Engineer: The target is a polymerase beta nucleotidyltransferase domain-containing protein: MISEKDKEIIIKYSKKYNVSSVILFGSSTRNDRESNDIDIGVKGIEPGLFFDFYAELYKNLSKPVDLIDLSKKSLFSKLVEKRGIRIYGCSCYR

The starting binder is a nanobody, numbered sequentially along its chain: QVQLQESGGGLVQAGGSLRLSCAVSGSIFSSYRYGWYRQAPGKQREFVASINIFGLAAYRDSVKGRFTISRDNAKNTVYLQMNSLKPEDTAVYYCNAKGFPLDYTGDRPDYWGQGTQVTVSS

Folding the sequences together gives this model.
Amino acid sequence: MISEKDKEIIIKYSKKYNVSSVILFGSSTRNDRESNDIDIGVKGIEPGLFFDFYAELYKNLSKPVDLIDLSKKSLFSKLVEKRGIRIYGCSCYR
Amino acid sequence: QVQLQESGGGLVQAGGSLRLSCAVSGSIFSSYRYGWYRQAPGKQREFVASINIFGLAAYRDSVKGRFTISRDNAKNTVYLQMNSLKPEDTAVYYCNAKGFPLDYTGDRPDYWGQGTQVTVSS
């Protein structure tokens, strides 16, 4: 699981960029204790702001970040939304 | 199946520069996030720099402004340009490759090179 400091940073920038929700997936959500990265799904972000948001997370979090835009339909995106851990926002408008 | 071969290490005086190279083979180069880590004797391996598939770079605070990571997709090579080197930068430097998550559980390939020694004398 991610540190409380990293979680607070994610929430801070999620509010700044007015995203609808943020979901953790991957090794950050499993039984591992020393994940080398942070896997994050985001929904409801203005398309022109996605890379700015990604860059803010990448430089401010303690570990390398993989950010996925969940607004694009795929089996992978649906599973992240369904089974990931939401840390910001709500599951409205599935 | 991904193989990583570092080169470019050596002995350099403080204030000098080195450029490390990581030659990548055995898979699709553009599909991986790359990083440089270092380990001094008796210390834990520490993050130095990373560059993702979109070219976003991140650095440990102590190397910001002195080190630059880059990737050349045409040459299948990752670089670390190290300027203004200090004795505390002395370490074995490792190249790392991580694949994109294969599924929602976050499983992904994770590969390491053998390392290249960097020694900075005062």

Analyst: Every structure here, and every gain, loss or tie, is a computed estimate rather than a measurement.

Engineer: Tell me whether T105V, in the binder's CDR3, leaves predicted binding better or worse than the starting design.

Analyst: Better. The backbone of T105 hydrogen-bonds to that of target S27, whereas valine, with a methyl in place of the hydroxyl, only grazes target G26. Binder Y104 also loses its backbone bond to G26. In exchange, binder R33 gains contact with target Y58, binder P101 meets target I68, and binder D110 hydrogen-bonds to target N36. The benefit may therefore come from the loop settling differently. This candidate becomes the incumbent.

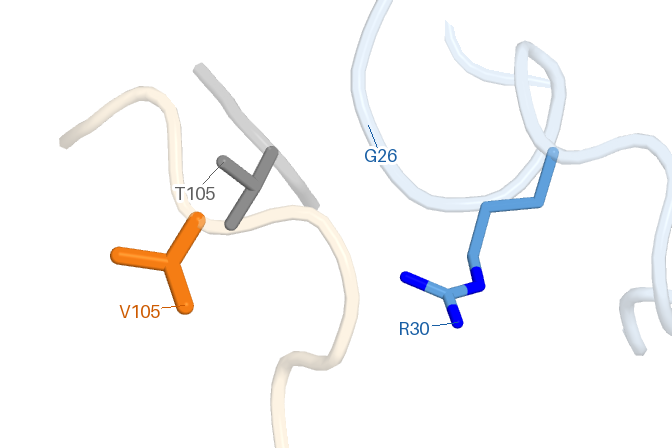
T105V near target G26 and R30, with the old side chain in gray, the new one in orange and target residues in blue. Here and below, any dashes link polar atoms that lie close in one sampled model; a bond that most other predictions lack is treated as absent in the text.

Engineer: Classify the expected effect of L56G, in CDR2, on affinity: enhancing, neutral or detrimental?

Analyst: Detrimental, by a large predicted margin. Leucine lies against Y54, A55 and Y58 on a target helix. With glycine there, the binder has no reliable placement on the target. Glycine removes the nonpolar side chain covering that surface and makes the backbone more flexible, and either could contribute. Leucine stays.

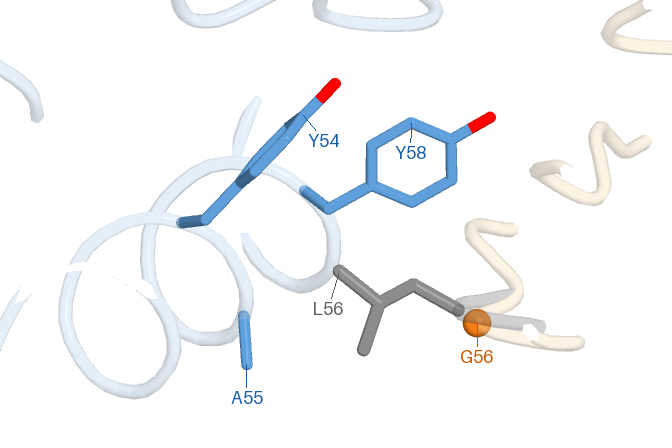
L56G laid onto the earlier design's pose, beside target Y54, A55 and Y58.

Engineer: How does D103G, in CDR3, alter the modelled interaction?

Analyst: It leaves it essentially unaltered. Aspartate and glycine both just brush target F76, so there seems to be little to lose. Binder V105 gains a backbone hydrogen bond to target G26, and binder D107 rests against target S27, but these bring no clear advantage. The mutation is not carried forward.

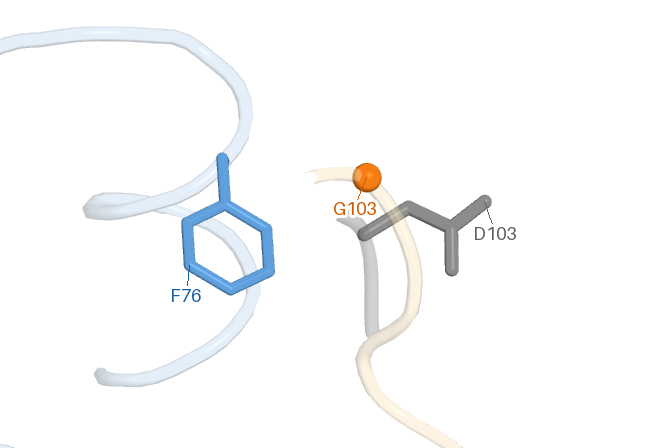
D103G beside target F76.

Engineer: Where does a candidate with R33L in CDR1 and L56D in CDR2 land relative to the incumbent?

Analyst: Far below it in the predictions, with no dependable bound arrangement. Binder R33 forms salt bridges with target D37 and D66 and leans on target Y58 and P64. Leucine cannot supply that charge. Meanwhile, aspartate at binder position 56 puts a charge where leucine covers the largely nonpolar surface of target Y54, A55 and Y58. Both mutations look unfavorable, but their effects cannot be separated here. Neither is kept.

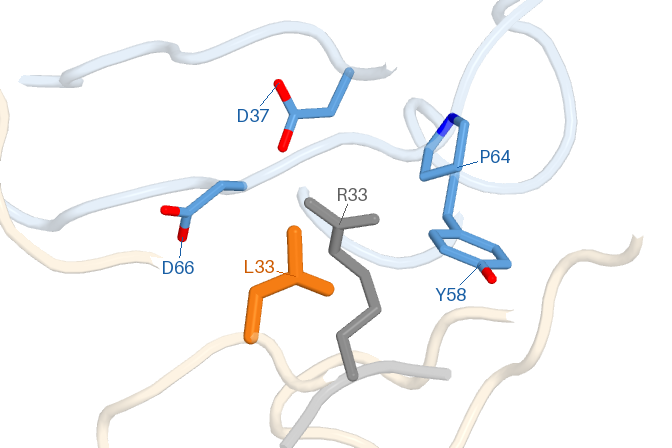
R33L among target D37, Y58, P64 and D66.

Engineer: Does L56F leave predicted binding better or worse than the incumbent?

Analyst: Better. Phenylalanine keeps leucine's contacts with target Y54, A55 and Y58 and also reaches target F51. The larger, flat side chain probably covers this aromatic helix face more fully. That fits the poor showing of the glycine and aspartate candidates, which both take nonpolar surface away. The incumbent now carries T105V and L56F.

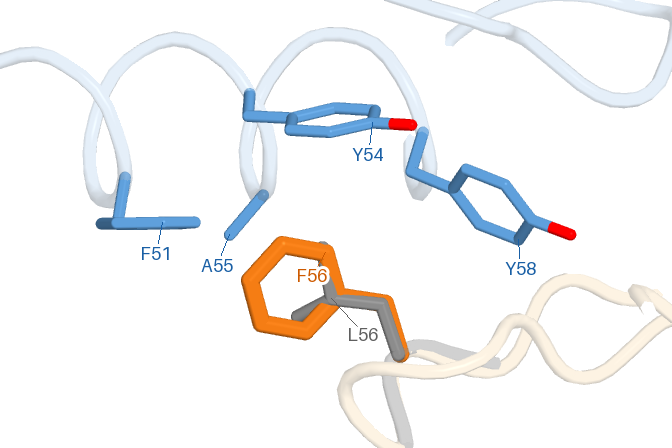
L56F against target F51, Y54, A55 and Y58.

Engineer: Is P101G, in CDR3, predicted to be enhancing, neutral or detrimental for affinity?

Analyst: Detrimental in the model. The proline ring sits on target strand residues D66 and I68, while glycine holds no consistent contact. Neighboring binder L102 also comes away from target F76. Proline likely provides both a small nonpolar surface and a restrained backbone that positions the loop, so it stays.

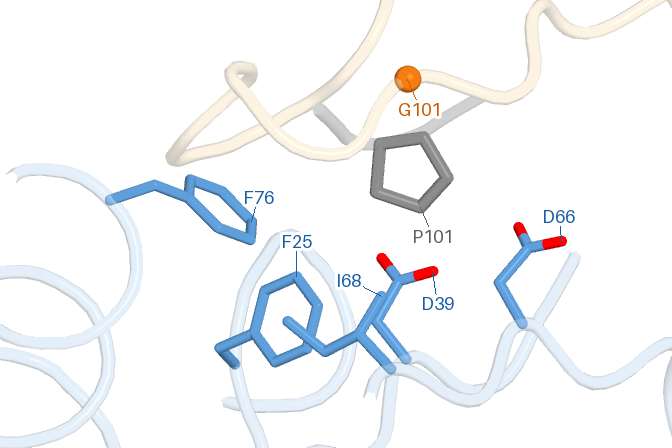
P101G with target F25, D39, D66, I68 and F76.

Engineer: State how R33I, together with I51M in CDR2, alters the computed interaction.

Analyst: It is greatly diminished, and no trustworthy complex emerges. Isoleucine is short, branched and uncharged, so it cannot replace the arginine's salt bridges to target D37 and D66. Binder I51 has only a glancing contact with target Y58. That makes the lost arginine the likelier cause, although methionine could also disturb the nanobody's own packing. The incumbent stands.

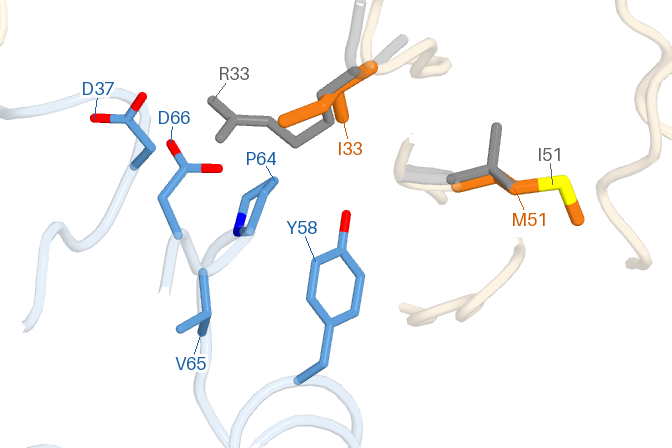
R33I and I51M near target D37, Y58, P64 and D66.

Engineer: Where do the predictions put the binder's CDR2 mutation F54I relative to the incumbent?

Analyst: Below it. Phenylalanine and isoleucine both contact target F51 and Y54, so the partners alone do not explain the drop. A broad ring may fit against those aromatic side chains better than a smaller, branched group does. The binder keeps F54.

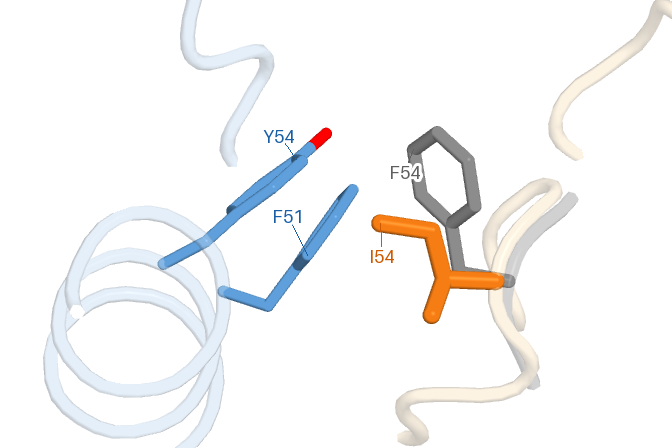
Binder F54I beside target F51 and Y54.

Engineer: Tell me whether N52D, in CDR2, makes expected binding better or worse.

Analyst: Much worse, and the model cannot place the binder with confidence. Binder N52 rests against target Y58. Aspartate is nearly the same size, but it replaces a neutral amide with a negative charge and gives up a hydrogen-bond donor. Shielding that charge from water beside the target's aromatic rings is plausibly costly. Asparagine stays.

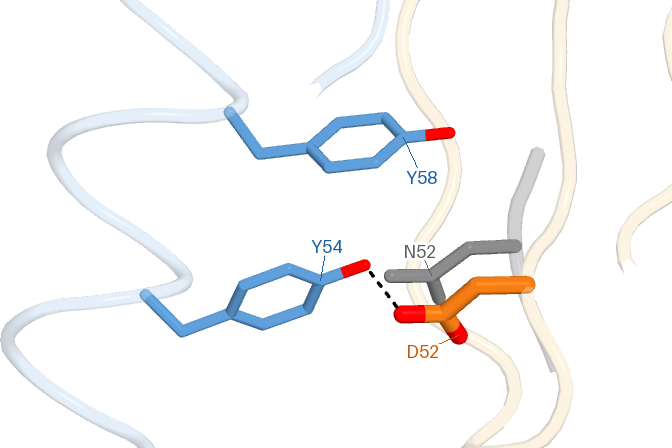
N52D beside target Y54 and Y58.

Engineer: Classify the predicted effect on affinity of A58M, in the binder's CDR2.

Analyst: Detrimental. Alanine touches target Y58, and methionine keeps that contact while extending to target loop residues S62, K63 and P64. However, binder framework residue Y37 loses its hydrogen bond to the backbone of target N36. The extra bulk may nudge the binder out of position, so touching more of the target need not help. The mutation is dropped.

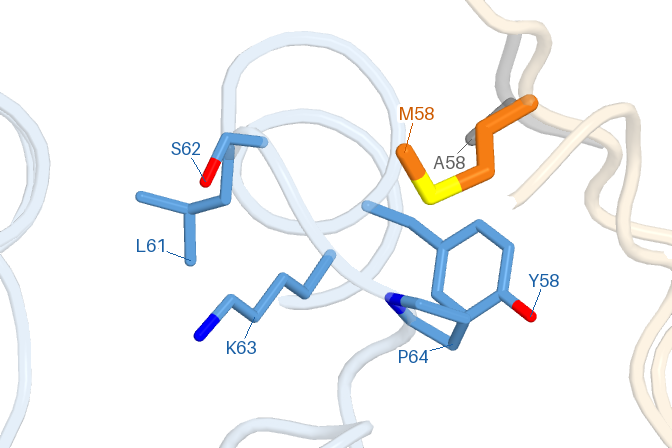
Binder A58M with target Y58, L61, S62, K63 and P64.

Engineer: How do A57T in CDR2 and F100Y in CDR3 together alter the modelled interaction?

Analyst: It is greatly enhanced. Binder F100 contacts target I68. Tyrosine preserves that, adds packing against target Y54 and hydrogen-bonds to the backbone of target L67. At binder position 57, alanine skims target Y58, and threonine skims both Y58 and K59. In the framework, binder Y37 gains packing with target N36, as does binder F47 with target K63. Packing is lost between binder S50 and target Y58, and between binder L102 and target F76.

The tyrosine offers the more obvious explanation, since its hydroxyl can satisfy a backbone group while the ring stays against nonpolar surface. Neither mutation appears alone, though, so the credit belongs to the pair. Both join T105V and L56F in the incumbent.

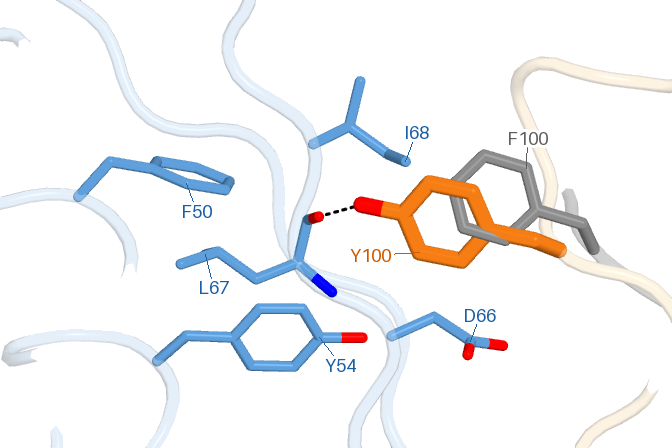
F100Y among target F50, Y54, D66, L67 and I68.

Engineer: Where does P101G land when it is made in this incumbent?

Analyst: Far below it, as computed. Proline now nestles against target F25, D66 and I68, and glycine retains only a faint touch on I68. Binder S50 regains its packing with target Y58, which evidently does not compensate. The penalty is larger than before, perhaps because the proline is more fully seated in this design. It stays.

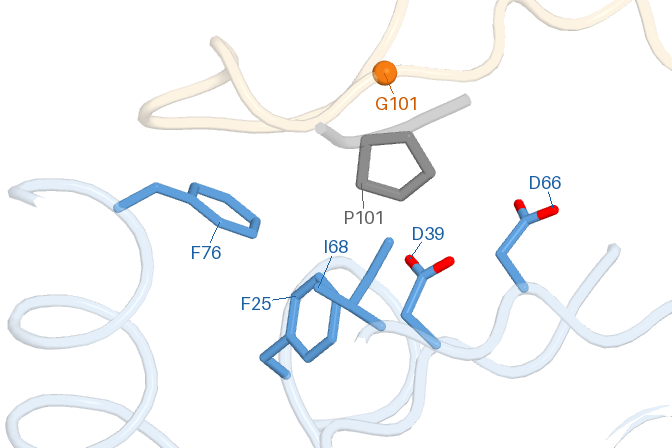
P101G near target F25, D39, D66, I68 and F76.

Engineer: And does N52D leave predicted binding better or worse in this background?

Analyst: Far worse again, with no credible docked structure. Binder N52 still lies against target Y58, and the mutations at binder positions 57 and 100 do not rescue aspartate. The repeat suggests a local mismatch that matching the side chain's shape cannot overcome. The incumbent is unchanged.

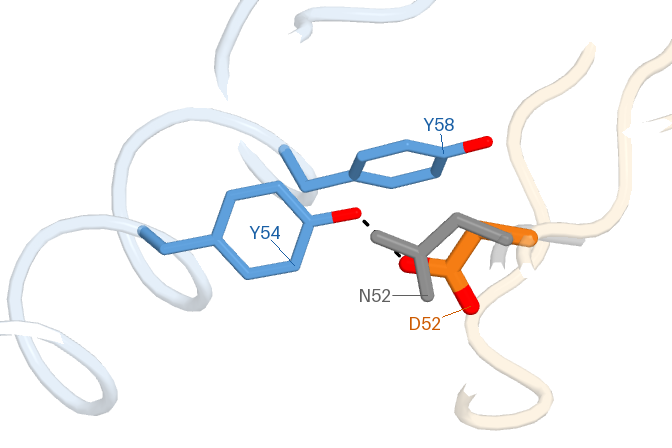
N52D with target Y54 and Y58.

Engineer: Is the expected effect of Y104W, in CDR3, enhancing, neutral or detrimental?

Analyst: Detrimental. In the incumbent, binder Y104 makes only marginal contact with target F76, and the larger tryptophan does no more. Binder S50 picks up packing against target Y58, but nothing in these contacts accounts for the decline. Tyrosine is retained.

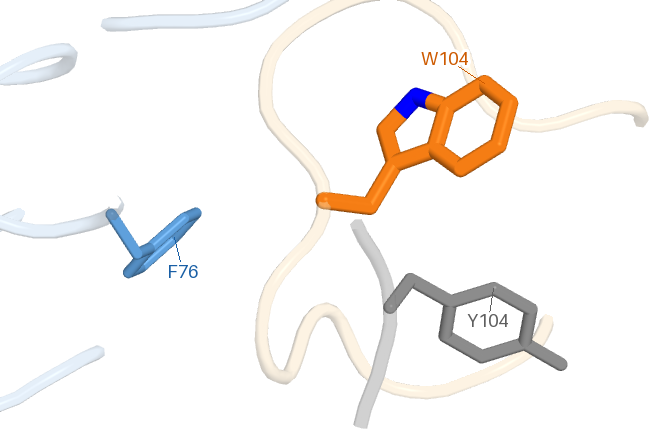
Y104W beside target F76.

Engineer: State how R33W alters the predicted interaction.

Analyst: It is sharply diminished, and the binder's position becomes uncertain. Arginine runs alongside target D37, Y58 and P64 while pairing its charge with D37 and D66. Tryptophan offers plenty of surface, but it is rigid and neutral. This mutation comes alone, so it isolates the importance of position 33. Loss of the positive charge would explain it along with the leucine and isoleucine candidates. R33 stays.

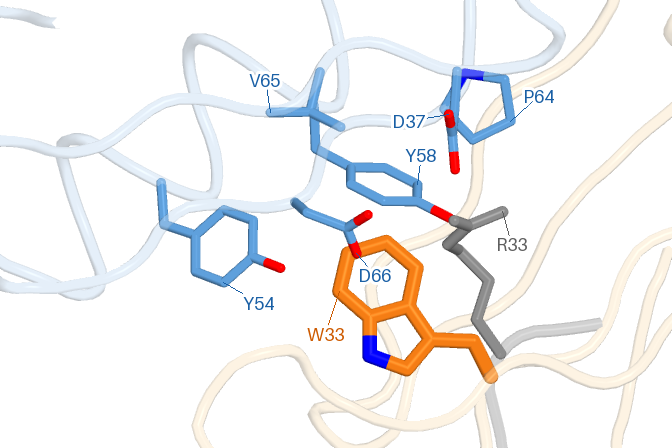
R33W among target D37, Y54, Y58, P64 and D66.

Engineer: Where does the N52R candidate land relative to the incumbent?

Analyst: Far below it in the predictions, without a convincing binding mode. A compact amide against target Y58 gives way to a long, positive side chain. Target D37 and D66 are nearby, yet that is not enough to make arginine welcome. Since aspartate also fares badly, the site probably favors a small, neutral residue over either charge. The binder keeps N52.

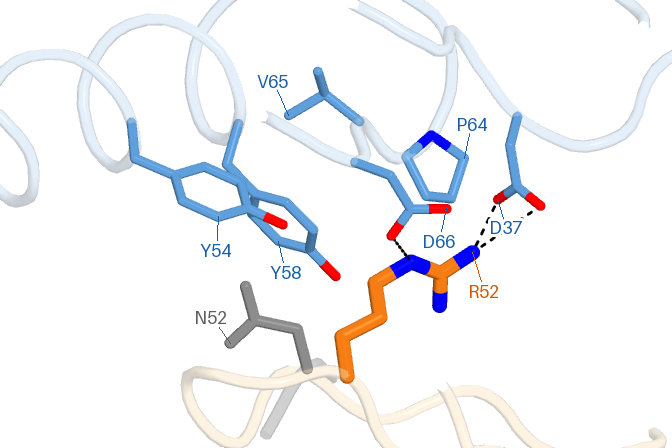
N52R near target D37, Y54, Y58, P64 and D66.

Engineer: Tell me whether P101G combined with L102E, both in CDR3, leaves predicted binding better or worse.

Analyst: Worse. Proline's seat on target F25, D66 and I68 is reduced to light glycine contacts with I68 and F76. Glutamate at binder position 102 lies against target F76, where leucine only grazes I68 and F76. Binder Y100 gains contact with target D66, and binder F47 loses target K63. The drop is smaller than for P101G alone in the same incumbent, so L102E may offset some of the damage, but its effect with proline present is unknown. Neither mutation is kept.

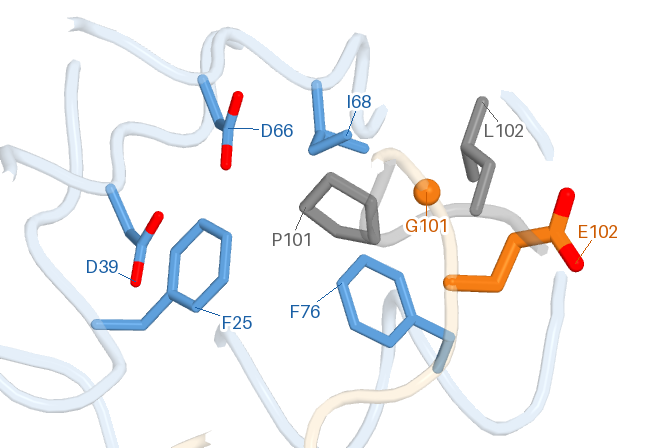
P101G and L102E with target F25, D39, D66, I68 and F76.

Engineer: Which design comes out best overall?

Analyst: The one carrying T105V, L56F, A57T and F100Y, which is predicted to bind far better than the start and has a confidently modelled interface: QVQLQESGGGLVQAGGSLRLSCAVSGSIFSSYRYGWYRQAPGKQREFVASINIFGFTAYRDSVKGRFTISRDNAKNTVYLQMNSLKPEDTAVYYCNAKGYPLDYVGDRPDYWGQGTQVTVSS

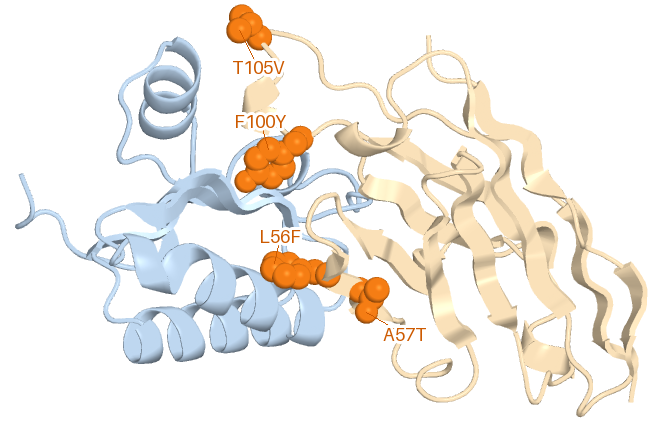
The whole final complex, with the target in pale blue, the binder in pale orange and side chains that differ from the start as orange spheres.

Engineer: What does this target want from a binder?

Analyst: The predictions favor positive charge facing the target's acidic patch. Binder R33 bridges target D37 and D66, and every candidate that replaces it falls far behind. In the final model, binder K98 also pairs with target D37, and binder R108 with target D39 and D66, although no mutation tests either.

Against the target helix bearing F51, Y54, A55 and Y58, they favor aromatic rings at binder positions 54 and 56, with a compact, neutral asparagine at 52 and a small alanine at 58. Along the target strand from D66 to I68, they favor proline at binder position 101 and a tyrosine at 100 that can reach the backbone, the latter supported only together with T57. Valine at binder position 105 helps too, apparently indirectly.

The changes they disfavor in the binder are an uncharged replacement for R33, either charge at 52, glycine at 56 or 101, isoleucine for the ring at 54, and the added bulk of methionine at 58 or tryptophan at 104.